Redesigning a nanobody's contacts with a luciferase-like monooxygenase

The target is a luciferase-like monooxygenase from Saccharopolyspora shandongensis, a member of a family of flavin-dependent enzymes. The starting design is a nanobody, a single antibody domain that usually binds through three variable loops, CDR1 to CDR3. Every structure and every change in binding described here was computed; nothing was measured. Residues are numbered sequentially along each chain.

Target sequence: MPRKPVKTALYAPPIGRDVNAWREQLRRLDDSGLTAVSVSDHFLVGRQDPIAALAAIATSTRRLRVMALVLCNDYRHPVITHHAAATIDVLSGGRLDLGLGAGYLAAEYAAAGLPYDEPGQRVDRLAESVEVIKALFTDQPVHHEARPTR
Starting design: QVQLVESGGGLVQAGDSLRVSCAGSGFTFRIIEMGWFRQAPGKEREFVASIFSSGSTNYADSVRGRFTISRDNAESMMYLQMNSLKPEDTAVYYCAAEDADRVIFSYRNLFGYWGQGTQVTVSS

A model of the two together, with the target as the first chain:
């Protein structure tokens, strides 16, 4: 049965200098009845890569959904985004929710040397990326929705 | 408030054609994909067809060649032309949409917005 995607979730605790304490926090959250934790995609503010963080959270938890909420579409080619997402999906045992959005922080675009195009152009790229990523997920051999012909 | 409203369902005979429509309203972000799902009594909701704002389409194998999806991006409208209808096509047909606000790939097939459905009944 299709379900409405979660649009909000508790932000995951940031990875600190004491990684063992961080894993303990995640274990407590994992046992708490909470549905999901999320990471955002900001390199000037957050100081941790969301792909690396999602992978680490996925392998440090057993029940929590792990969410990108959201990756900035312009920071990665959609094929690269899918590659990372597919890997985290495997590491998590199917617990990844991949959120994607048109970026909005001009300072991060400038710092990365990316053109900060008009909002309509950024949304056009997002729409194109969604189409690509959905096609790539549809072609994955371990996810087969069709009934056997026998 | 975002709304999707289906219309055009009804009772037809096997072999007939029927066109269902979906009107979207209240979206503040561009709608990037729209789709049709259907649910027969006692069965799980299943994918029928989808269309991206680019015009690219996807169809379930069970309807390919018989159903045609289209959309009017300017009017936030989507249509499903259903030809050569079979009793097996009997279901409630649901409109679904995803906009450009936080696109979430959850279970890879979930849309963020759903209509209430329109009944299509195909008698033999």
């Amino acid at each position: 049965m299709p379900r409405k995607p979660v649009k909000t979730a508790l932000y995951a605790p940031p990875i600190g200098r004491d990684v063992n304490a961080w894993r303990e926090q995640l274990r407590r959250l994992d046992d708490s009845g909470l549905t999901a934790v999320s990471v955002s995609d900001h390199f000037l503010v957050g100081r941790q890569d969301p792909i690396a963080a999602l992978a680490a959270i996925a392998t440090s938890t057993r029940r929590l959904r792990v969410m990108a909420l959201v990756l900035c579409n312009d920071y990665r080619h959609p094929v690269i985004t899918h590659h990372a997402a597919a890997t985290i999906d495997v590491l998590s045992g199917g617990r990844l929710d991949l959120g994607l959005g048109a970026g909005y922080l001009a300072a991060e675009y400038a710092a990365a040397g990316l053109p900060y195009d008009e909002p309509g152009q950024r949304v056009d790229r997002l729409a194109e990326s969604v189409e690509v990523i959905k096609a790539l997920f549809t072609d994955q051999p371990v996810h087969h929705e069709a009934r056997p012909t026998r | 408030q975002v709304q999707l409203v289906e219309s055009g369902g009804g009772l037809v005979q096997a072999g007939d054609s029927l066109r269902v429509s979906c009107a979207g309203s209240g979206f503040t972000f561009r709608i990037i994909e729209m789709g049709w799902f259907r649910q027969a009594p006692g069965k799980e909701r299943e994918f029928v067809a989808s269309i991206f704002s680019s015009g690219s389409t996807n169809y379930a194998d069970s309807v390919r060649g018989r159903f045609t999806i289209s959309r009017d991006n300017a009017e936030s409208m989507m249509y499903l032309q259903m030809n050569s209808l079979k009793p097996e096509d009997t279901a409630v047909y649901y409109c679904a949409a995803e906009d450009a606000d936080r696109v979430i790939f959850s279970y890879r097939n979930l849309f963020g917005y759903w209509g209430q459905g329109t009944q299509v009944t195909v008698s033999s």

In the starting model, CDR3 lies along a strand of the target, with the backbones of V103 and F105 paired to those of the target's L100 and L98. The F105 side chain sits among L98, L100, V130, I133, K134 and F137, a largely greasy patch between strand and helix. CDR1 and CDR2 cover the helix: R30 meets V123 and D124, E33 forms a salt bridge with K134, and S54 and S56 hydrogen-bond to E131. At the edge of CDR3, D101 and R102 reach K7. Each round below changed the best design so far, called the template.

The first round combined two CDR3 substitutions, R102D/L110F. R102 had hydrogen bonds with the target's K7 through both backbone and side chain, and lay against V70; L110 had no steady contact. What was modeled in this case appeared to impair binding to the target, so the template stayed as it was. D102 kept only V70, while F110 reached R3, K4 and P5. An acidic group is a poor partner for greasy V70, which may have contributed, but the two substitutions cannot be separated.

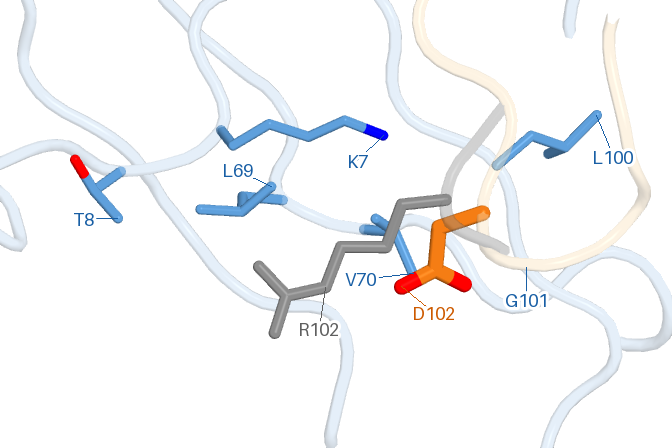
R102D near the target's K7 and V70, with the old side chain in gray, the new one in orange and the target's residues in blue. Each close-up shows one of several predicted models, with close polar atoms joined by dashes; the text counts only contacts that most of the models share.

The next round tried E33D/S56R/R102N/L110F. E33 in CDR1 paired with the target's K134, S56 in CDR2 hydrogen-bonded to E131, R102 held K7 and V70, and L110 touched nothing steadily. The binder bearing these substitutions was predicted to stick to the target far worse than the template, which was kept. The model did not settle on a trustworthy arrangement, so the new contacts cannot be read. Aspartate is shorter than glutamate and may reach K134 less well, but no single change can be blamed.

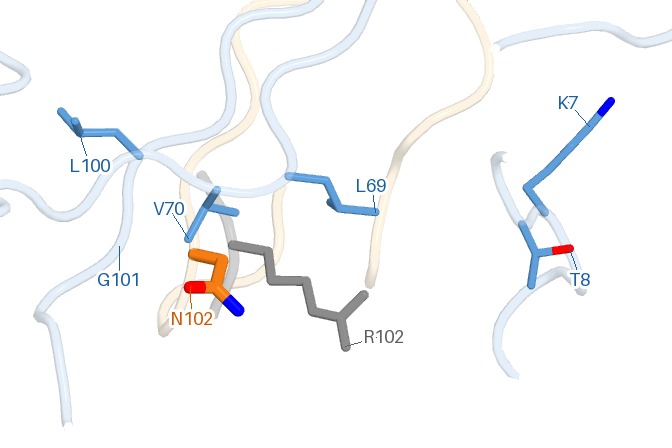
R102N beside the target's K7, L69 and V70.

S56R/V103M/S106T followed. S56 hydrogen-bonded to the target's E131; V103, in CDR3, paired with the backbone of L100 and packed against L126 and V130; S106 lay loosely near R65 and D97. Our model estimated that this combination greatly diminished binding, and the template did not change. R56 gained a salt bridge with E131, and T106 settled against D97, but M103 lost L126 and the binder shifted, giving up contacts with K7 and F137. Methionine's longer side chain may fit this small greasy site less well than valine.

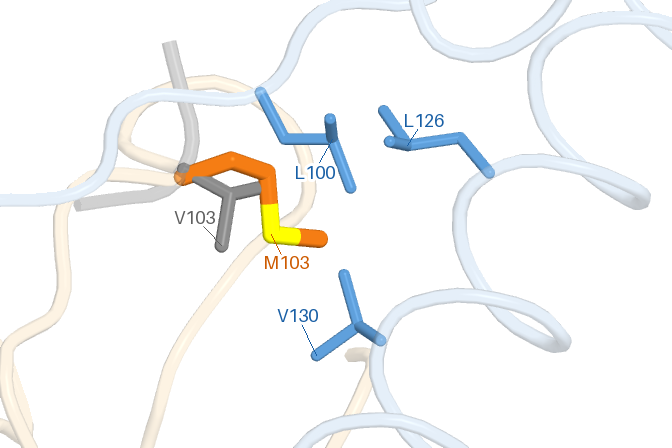
V103M against the target's L100, L126 and V130.

F105W/S106Q altered two neighbors in CDR3. F105 filled the patch around the target's L98, V130 and F137, while S106 had only loose contact with R65 and D97. The binder with F105W/S106Q was predicted to be a hit comparable to the template, and it was not carried forward. W105 kept its backbone pairing with L98 and its packing on L98, L100, V130 and I133, but lost K134 and F137; Q106 reached P5 and D97. Tryptophan is also large and aromatic, which may be why little was lost.

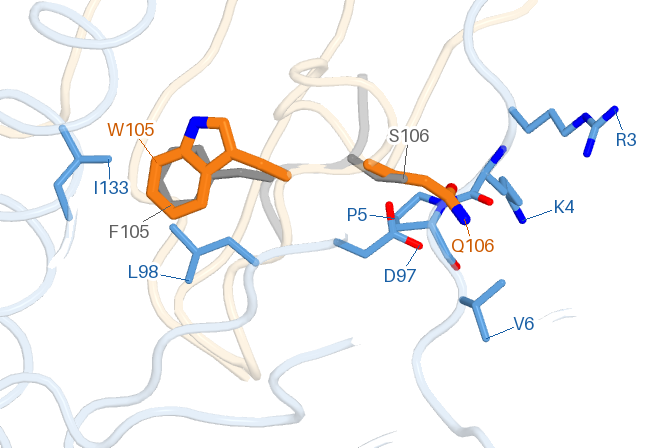
F105W and S106Q near the target's P5, D97, L98 and I133.

The following round tested R102N/S106N/Y107P, all in CDR3. R102 held the target's K7 and V70, S106 sat loosely by R65 and D97, and Y107 had no steady contact. The affinity of the R102N/S106N/Y107P variant probably rises above the template's, and it became the new template. N102 let go of K7 and V70, N106 hydrogen-bonded to D97, and P107 packed on D89 and F137. The loop also shifted, bringing E98 into a salt bridge with K134 and the R108 side chain to the backbone of G94, while S54 lost E131. Asparagine's polar amide suits the charged D97, a plausible share of the gain. R102N had also appeared in a failed combination, so it was not harmful in every setting.

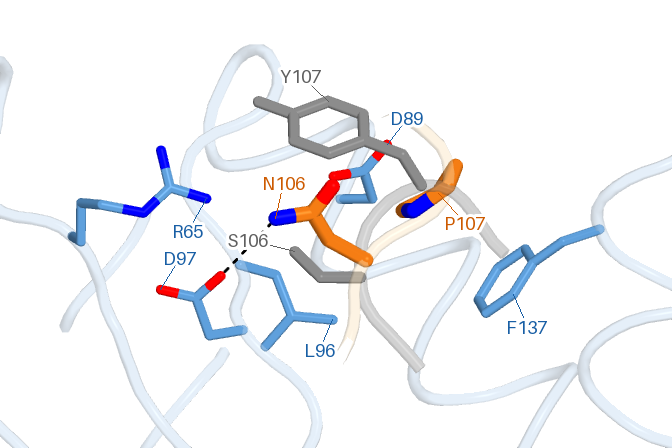
Y107P and S106N near the target's D89, D97 and F137, with the old binder laid onto the new pose.

F105W/P107S/L110V came next. F105 still filled the greasy patch, P107 packed on the target's D89 and F137, and L110 touched K134, also hydrogen-bonding to it through its backbone. The complex between the target and this variant was predicted to bind less tightly than the template, which was retained. W105 kept L98 and F137 but lost L100, V130, I133 and K134; S107 only grazed D89 and G94, and V110 had no steady contact. S54 regained E131, but E98 lost K134. Serine is smaller and more polar than proline, so it may cover F137 poorly, though the other changes could matter as much.

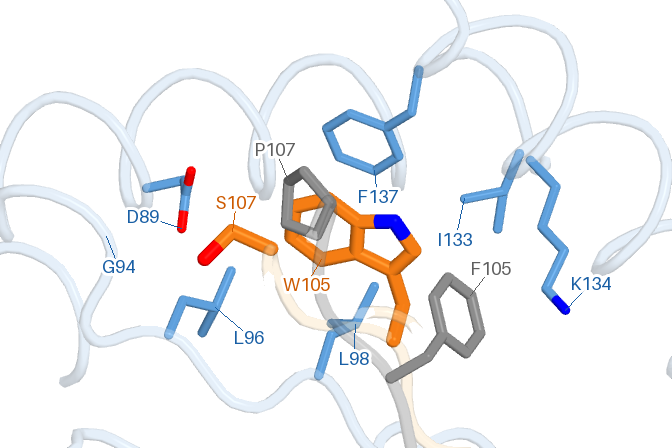
F105W and P107S near the target's D89, L98 and F137.

N58D/F105Y/F111R paired a CDR2 change with two in CDR3. N58 lay loosely near the target's E131, F105 occupied the greasy patch, and F111 sat at the edge of K134. What was modeled here appeared to impair binding severely, and the template stood. No reliable arrangement emerged from which to read contacts. Judging by the old positions, D58 and R111 would each bring like charge toward the target, near E131 and K134 respectively, which may have worked against them.

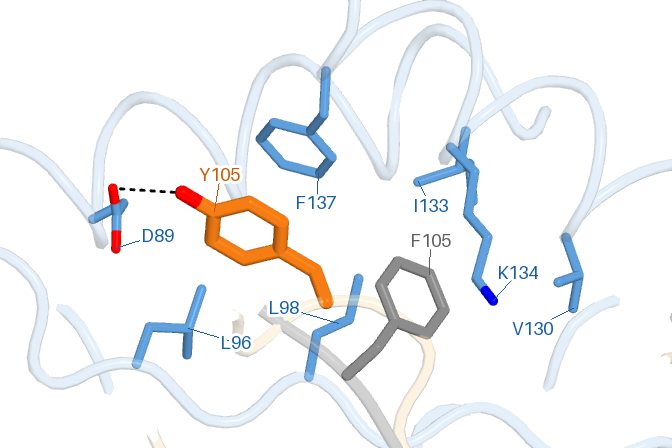
F105Y among the target's L98, V130, I133 and F137.

In R30Y/F52D/L110I, R30 of CDR1 had packed on the target's V123 and paired with D124, F52 of CDR2 had covered V130 and E131, and L110 of CDR3 had touched K134. The binder bearing these substitutions was predicted to stick to the target far worse than the template, which was left unchanged. Again the modeled pose was too uncertain to interpret. D52 would replace an aromatic ring with negative charge beside acidic E131, a likely but unproven cause.

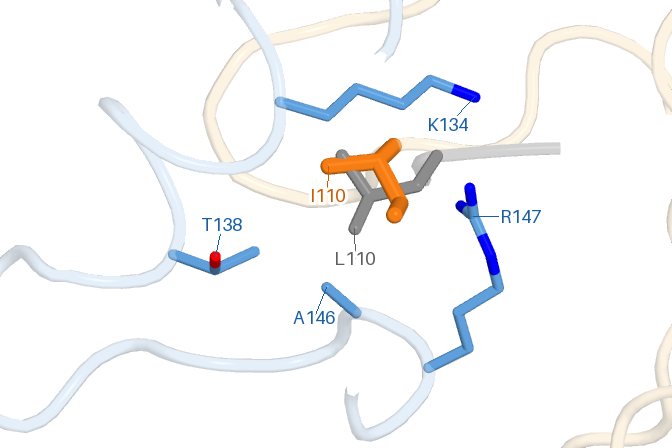
L110I near the target's K134, A146 and R147.

S53V/D99S changed one residue in CDR2 and one in CDR3, neither in steady contact with the target. Our model estimated that the pair boosted binding, and both substitutions entered the template. V53 came only loosely near A127, and S99 still touched nothing. Elsewhere S54 regained its hydrogen bond to E131 and V103 its packing on V130, while F52 lost V130 and F105 lost L100. These mixed changes do not clearly explain the gain.

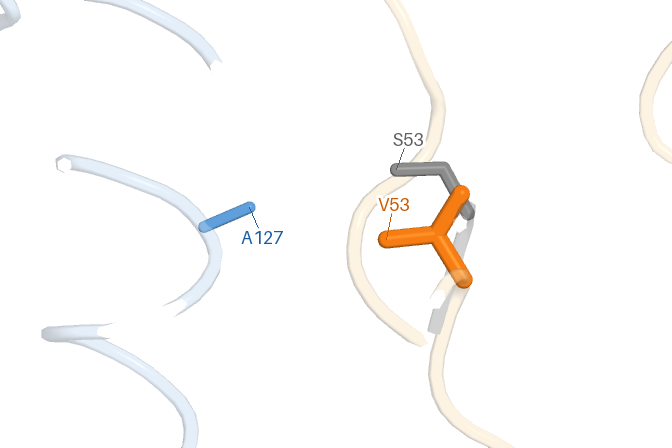
S53V near the target's A127.

R30K/I104L/G112L was tried on this new template. R30 touched the target's V123 and D124, I104 in CDR3 packed on M67, L69 and G99, and G112 had no steady contact. The binder with R30K/I104L/G112L was predicted to be a hit comparable to the template, so nothing was carried forward. K30 preserved both of R30's contacts, probably because lysine carries the same positive charge. L104 kept M67 and added D97 but lost L69 and G99, and L112 reached P5.

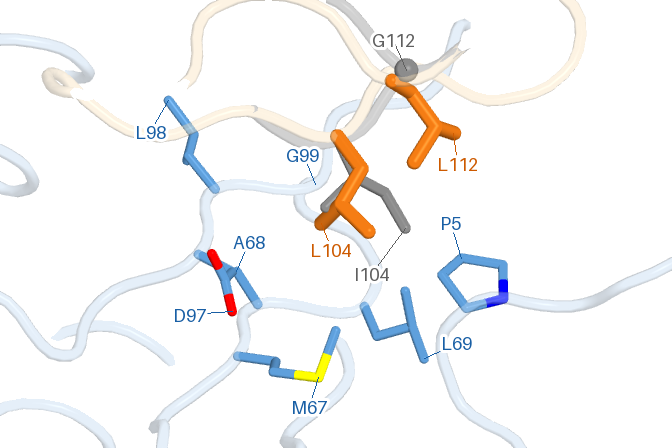
I104L and G112L near the target's P5, M67, D97 and G99.

R30L/S56T/G112F/Y113L again began with R30 on the target's V123 and D124. S56 hydrogen-bonded to E131, while G112 and Y113, late in CDR3, had no steady contacts. The variant's affinity probably rises above the template's, and all four substitutions were adopted. L30 kept V123 but gave up the salt bridge with D124, T56 kept its hydrogen bond and also packed on E131, F112 came loosely near D97, and L113 touched nothing. Threonine keeps serine's hydroxyl and adds a methyl group, which may explain the extra contact, but the gain belongs to the group.

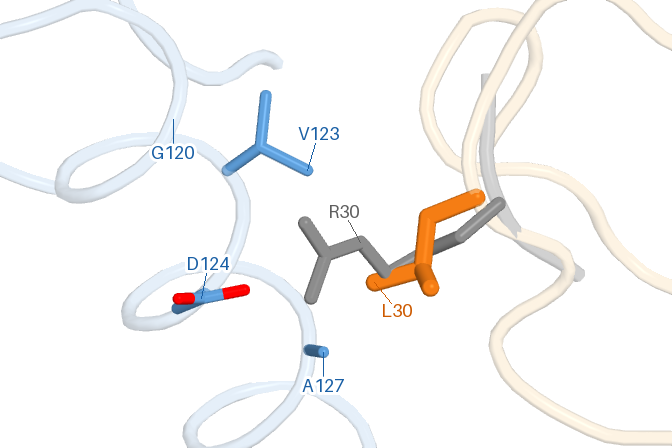
R30L near the target's V123, D124 and A127.

S54D/Y59F/F111Y involved S54, hydrogen-bonded to the target's E131; Y59, also in CDR2, loosely near P148; and F111, at the edge of K134. The complex between the target and this variant was predicted to bind far less tightly than the template, which was kept. D54 sat close to E131, F59 lost P148, and Y111 remained marginal. The pose shifted, F52 lost K134 and T56 lost its hydrogen bond to E131. Repulsion between the two acids is a probable contributor.

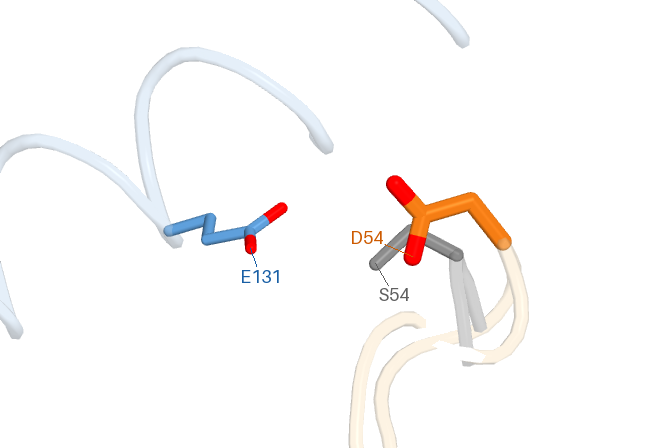
S54D facing the target's E131.

E33V/S50D/E98D/F105Y touched the charged pairings directly: E33 and E98 both formed salt bridges with the target's K134. S50 in CDR2 had no steady contact, and F105 lay in the greasy patch. What was modeled in this case appeared to impair binding severely, leaving the template in place. No dependable pose was obtained. Valine has no charge to offer K134, which may be part of the reason, but four changes were made together.

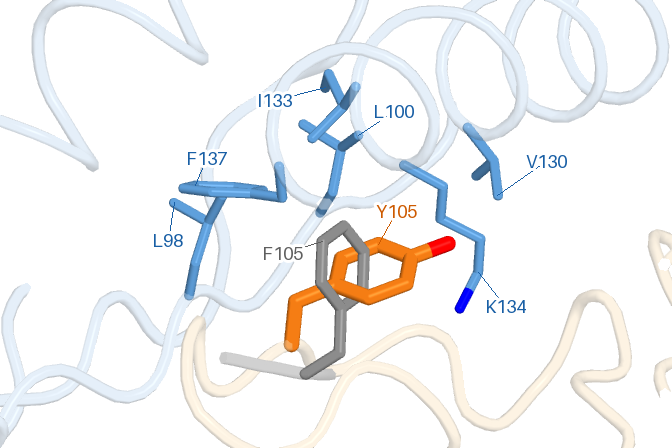
F105Y near the target's L98, L100, V130 and F137.

F52M/F111Y/F112L changed F52, which packed on the target's E131 and K134, along with F111 and F112, which had only loose contacts with K134 and D97. The binder bearing them was predicted to stick to the target far worse than the template, and none was kept. M52 held E131 but lost K134, Y111 drifted to the edge of D97, and L112 touched nothing steadily. V103 also lost L126. Methionine lacks phenylalanine's aromatic ring, which may make it a weaker cover for K134.

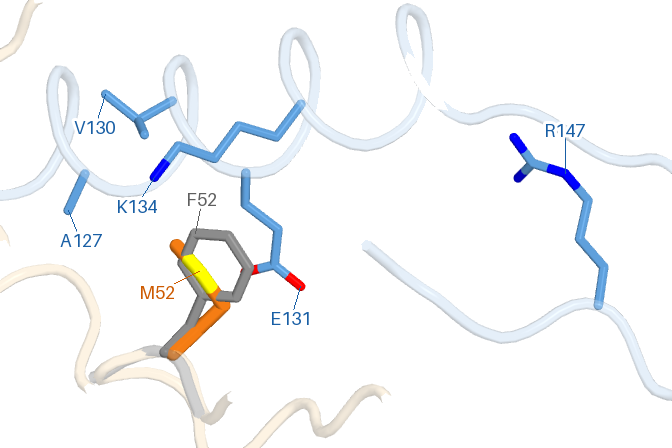
F52M near the target's V130, E131 and K134.

F52S/P107A shortened two contact residues: F52, on the target's E131 and K134, and P107, on D89 and F137. Our model estimated that the pair greatly diminished binding, and the template was unchanged. S52 only brushed E131, and A107 kept F137 but lost D89. The hydrogen bonds from S54 and T56 to E131 disappeared as the pose shifted. Serine is probably too small to replace phenylalanine's packing.

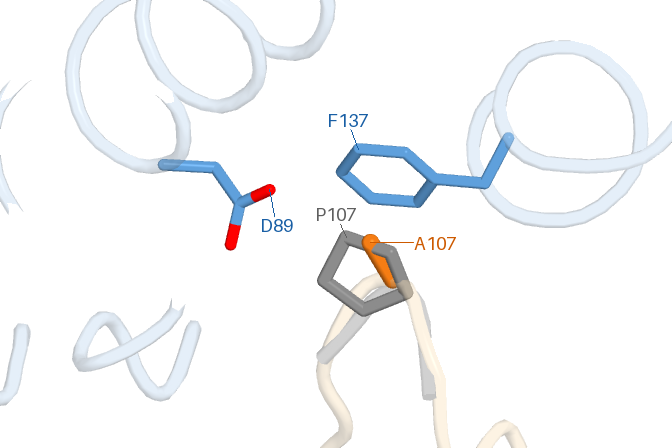
P107A near the target's D89 and F137.

N106Y/R108F altered N106, hydrogen-bonded to the target's D97, and R108, which paired with D89 and used its side chain to hydrogen-bond to the backbone of G94. The binder with N106Y/R108F was predicted to be a much weaker hit than the template, which remained. Y106 hydrogen-bonded to D89 and packed on L98 and F137, while F108 moved onto K134, F137 and T138. The pose shifted and E98 lost K134. Phenylalanine cannot supply the charge that arginine gave D89, a likely cost despite the new packing.

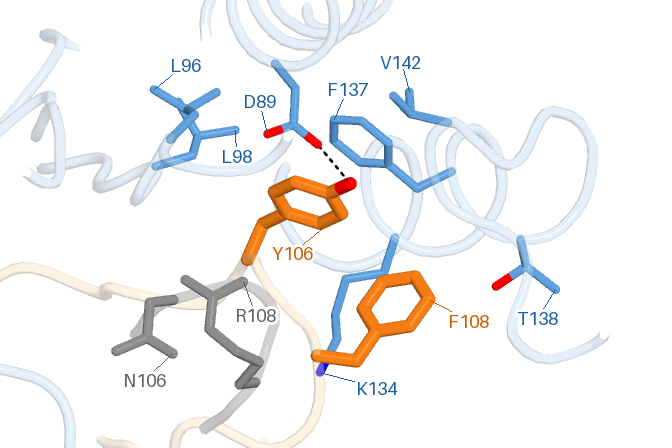
R108F and N106Y near the target's D89, L98, K134 and F137, with the old binder laid onto the new pose.

L30R/N106S/P107Y changed L30, packed on the target's V123; N106, bonded to D97; and P107, on D89 and F137. The variant's affinity probably sinks far below the template's, so the template was retained. R30 recovered the salt bridge with D124 but lost V123, S106 made only loose contacts, and Y107 hydrogen-bonded to H82 while packing on A86, D89 and F137. R108 lost its salt bridge with D89. Serine is shorter than asparagine, which may be why the D97 hydrogen bond was lost.

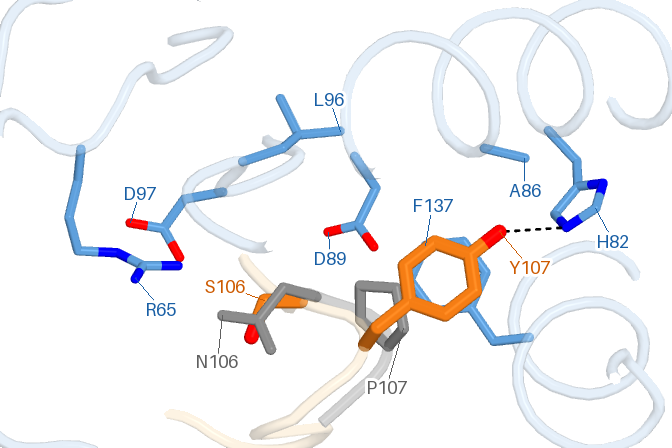
P107Y and N106S near the target's H82, D89, D97 and F137.

F52Y/R108L/N109V/F112W began with F52 on the target's E131 and K134, R108 bound to D89 and G94, N109 loosely near E145, and F112 loosely near D97. The complex between the target and this variant was predicted to bind far less tightly than the template, which again stood. Y52 kept both contacts, L108 moved to E145, and V109 and W112 had no steady contact. V103 lost L126 and P107 lost D89. Leucine, being uncharged, cannot replace arginine's salt bridge, a plausible part of the loss.

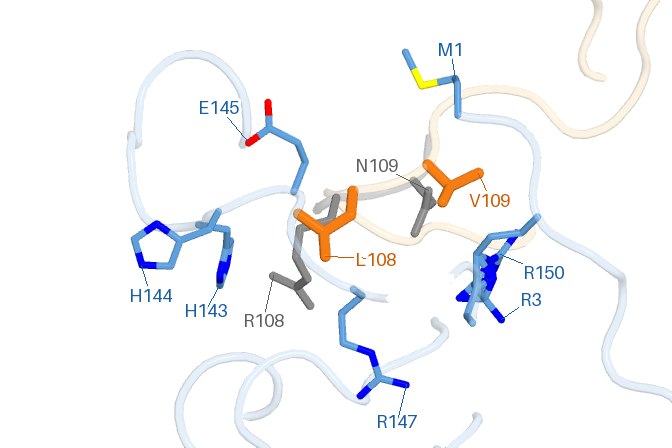
R108L and N109V near the target's H144, E145 and R147.

The best design overall was therefore the template formed with R30L/S56T/G112F/Y113L, which also carries R102N/S106N/Y107P and S53V/D99S. It is predicted to bind far better than the starting design, with a confidently modeled interface.

Final design: QVQLVESGGGLVQAGDSLRVSCAGSGFTFLIIEMGWFRQAPGKEREFVASIFVSGTTNYADSVRGRFTISRDNAESMMYLQMNSLKPEDTAVYYCAAESADNVIFNPRNLFFLWGQGTQVTVSS

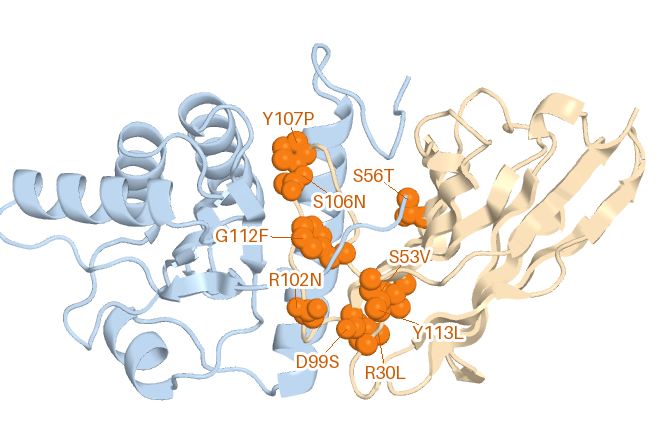
The whole final complex, with the target in pale blue, the binder in pale orange and the side chains changed from the start as orange spheres.

What does this target want from a binder? The predictions favor a CDR3 strand whose V103 and F105 pair with the backbones of L100 and L98. Position 103 seems to suit a compact greasy side chain, and position 105 a large aromatic one: tryptophan was tolerated once, while tyrosine appeared only in failed combinations. Around this core, the best model uses acids at 33 and 98 to meet K134, asparagine at 106 for D97, proline at 107 against D89 and F137, and arginine at 108 for D89 and the backbone of G94.

Over the helix, the predictions favor phenylalanine at 52 and small hydroxyl side chains at 54 and 56 for E131. Position 30 is more forgiving: lysine held level, and leucine joined a gain despite losing a salt bridge. The clearest thing to avoid is added negative charge near E131. Removing the charge at 108 or shrinking 52 also looks unwise, though those changes were always tested alongside others, so these lessons remain predictions, not proof.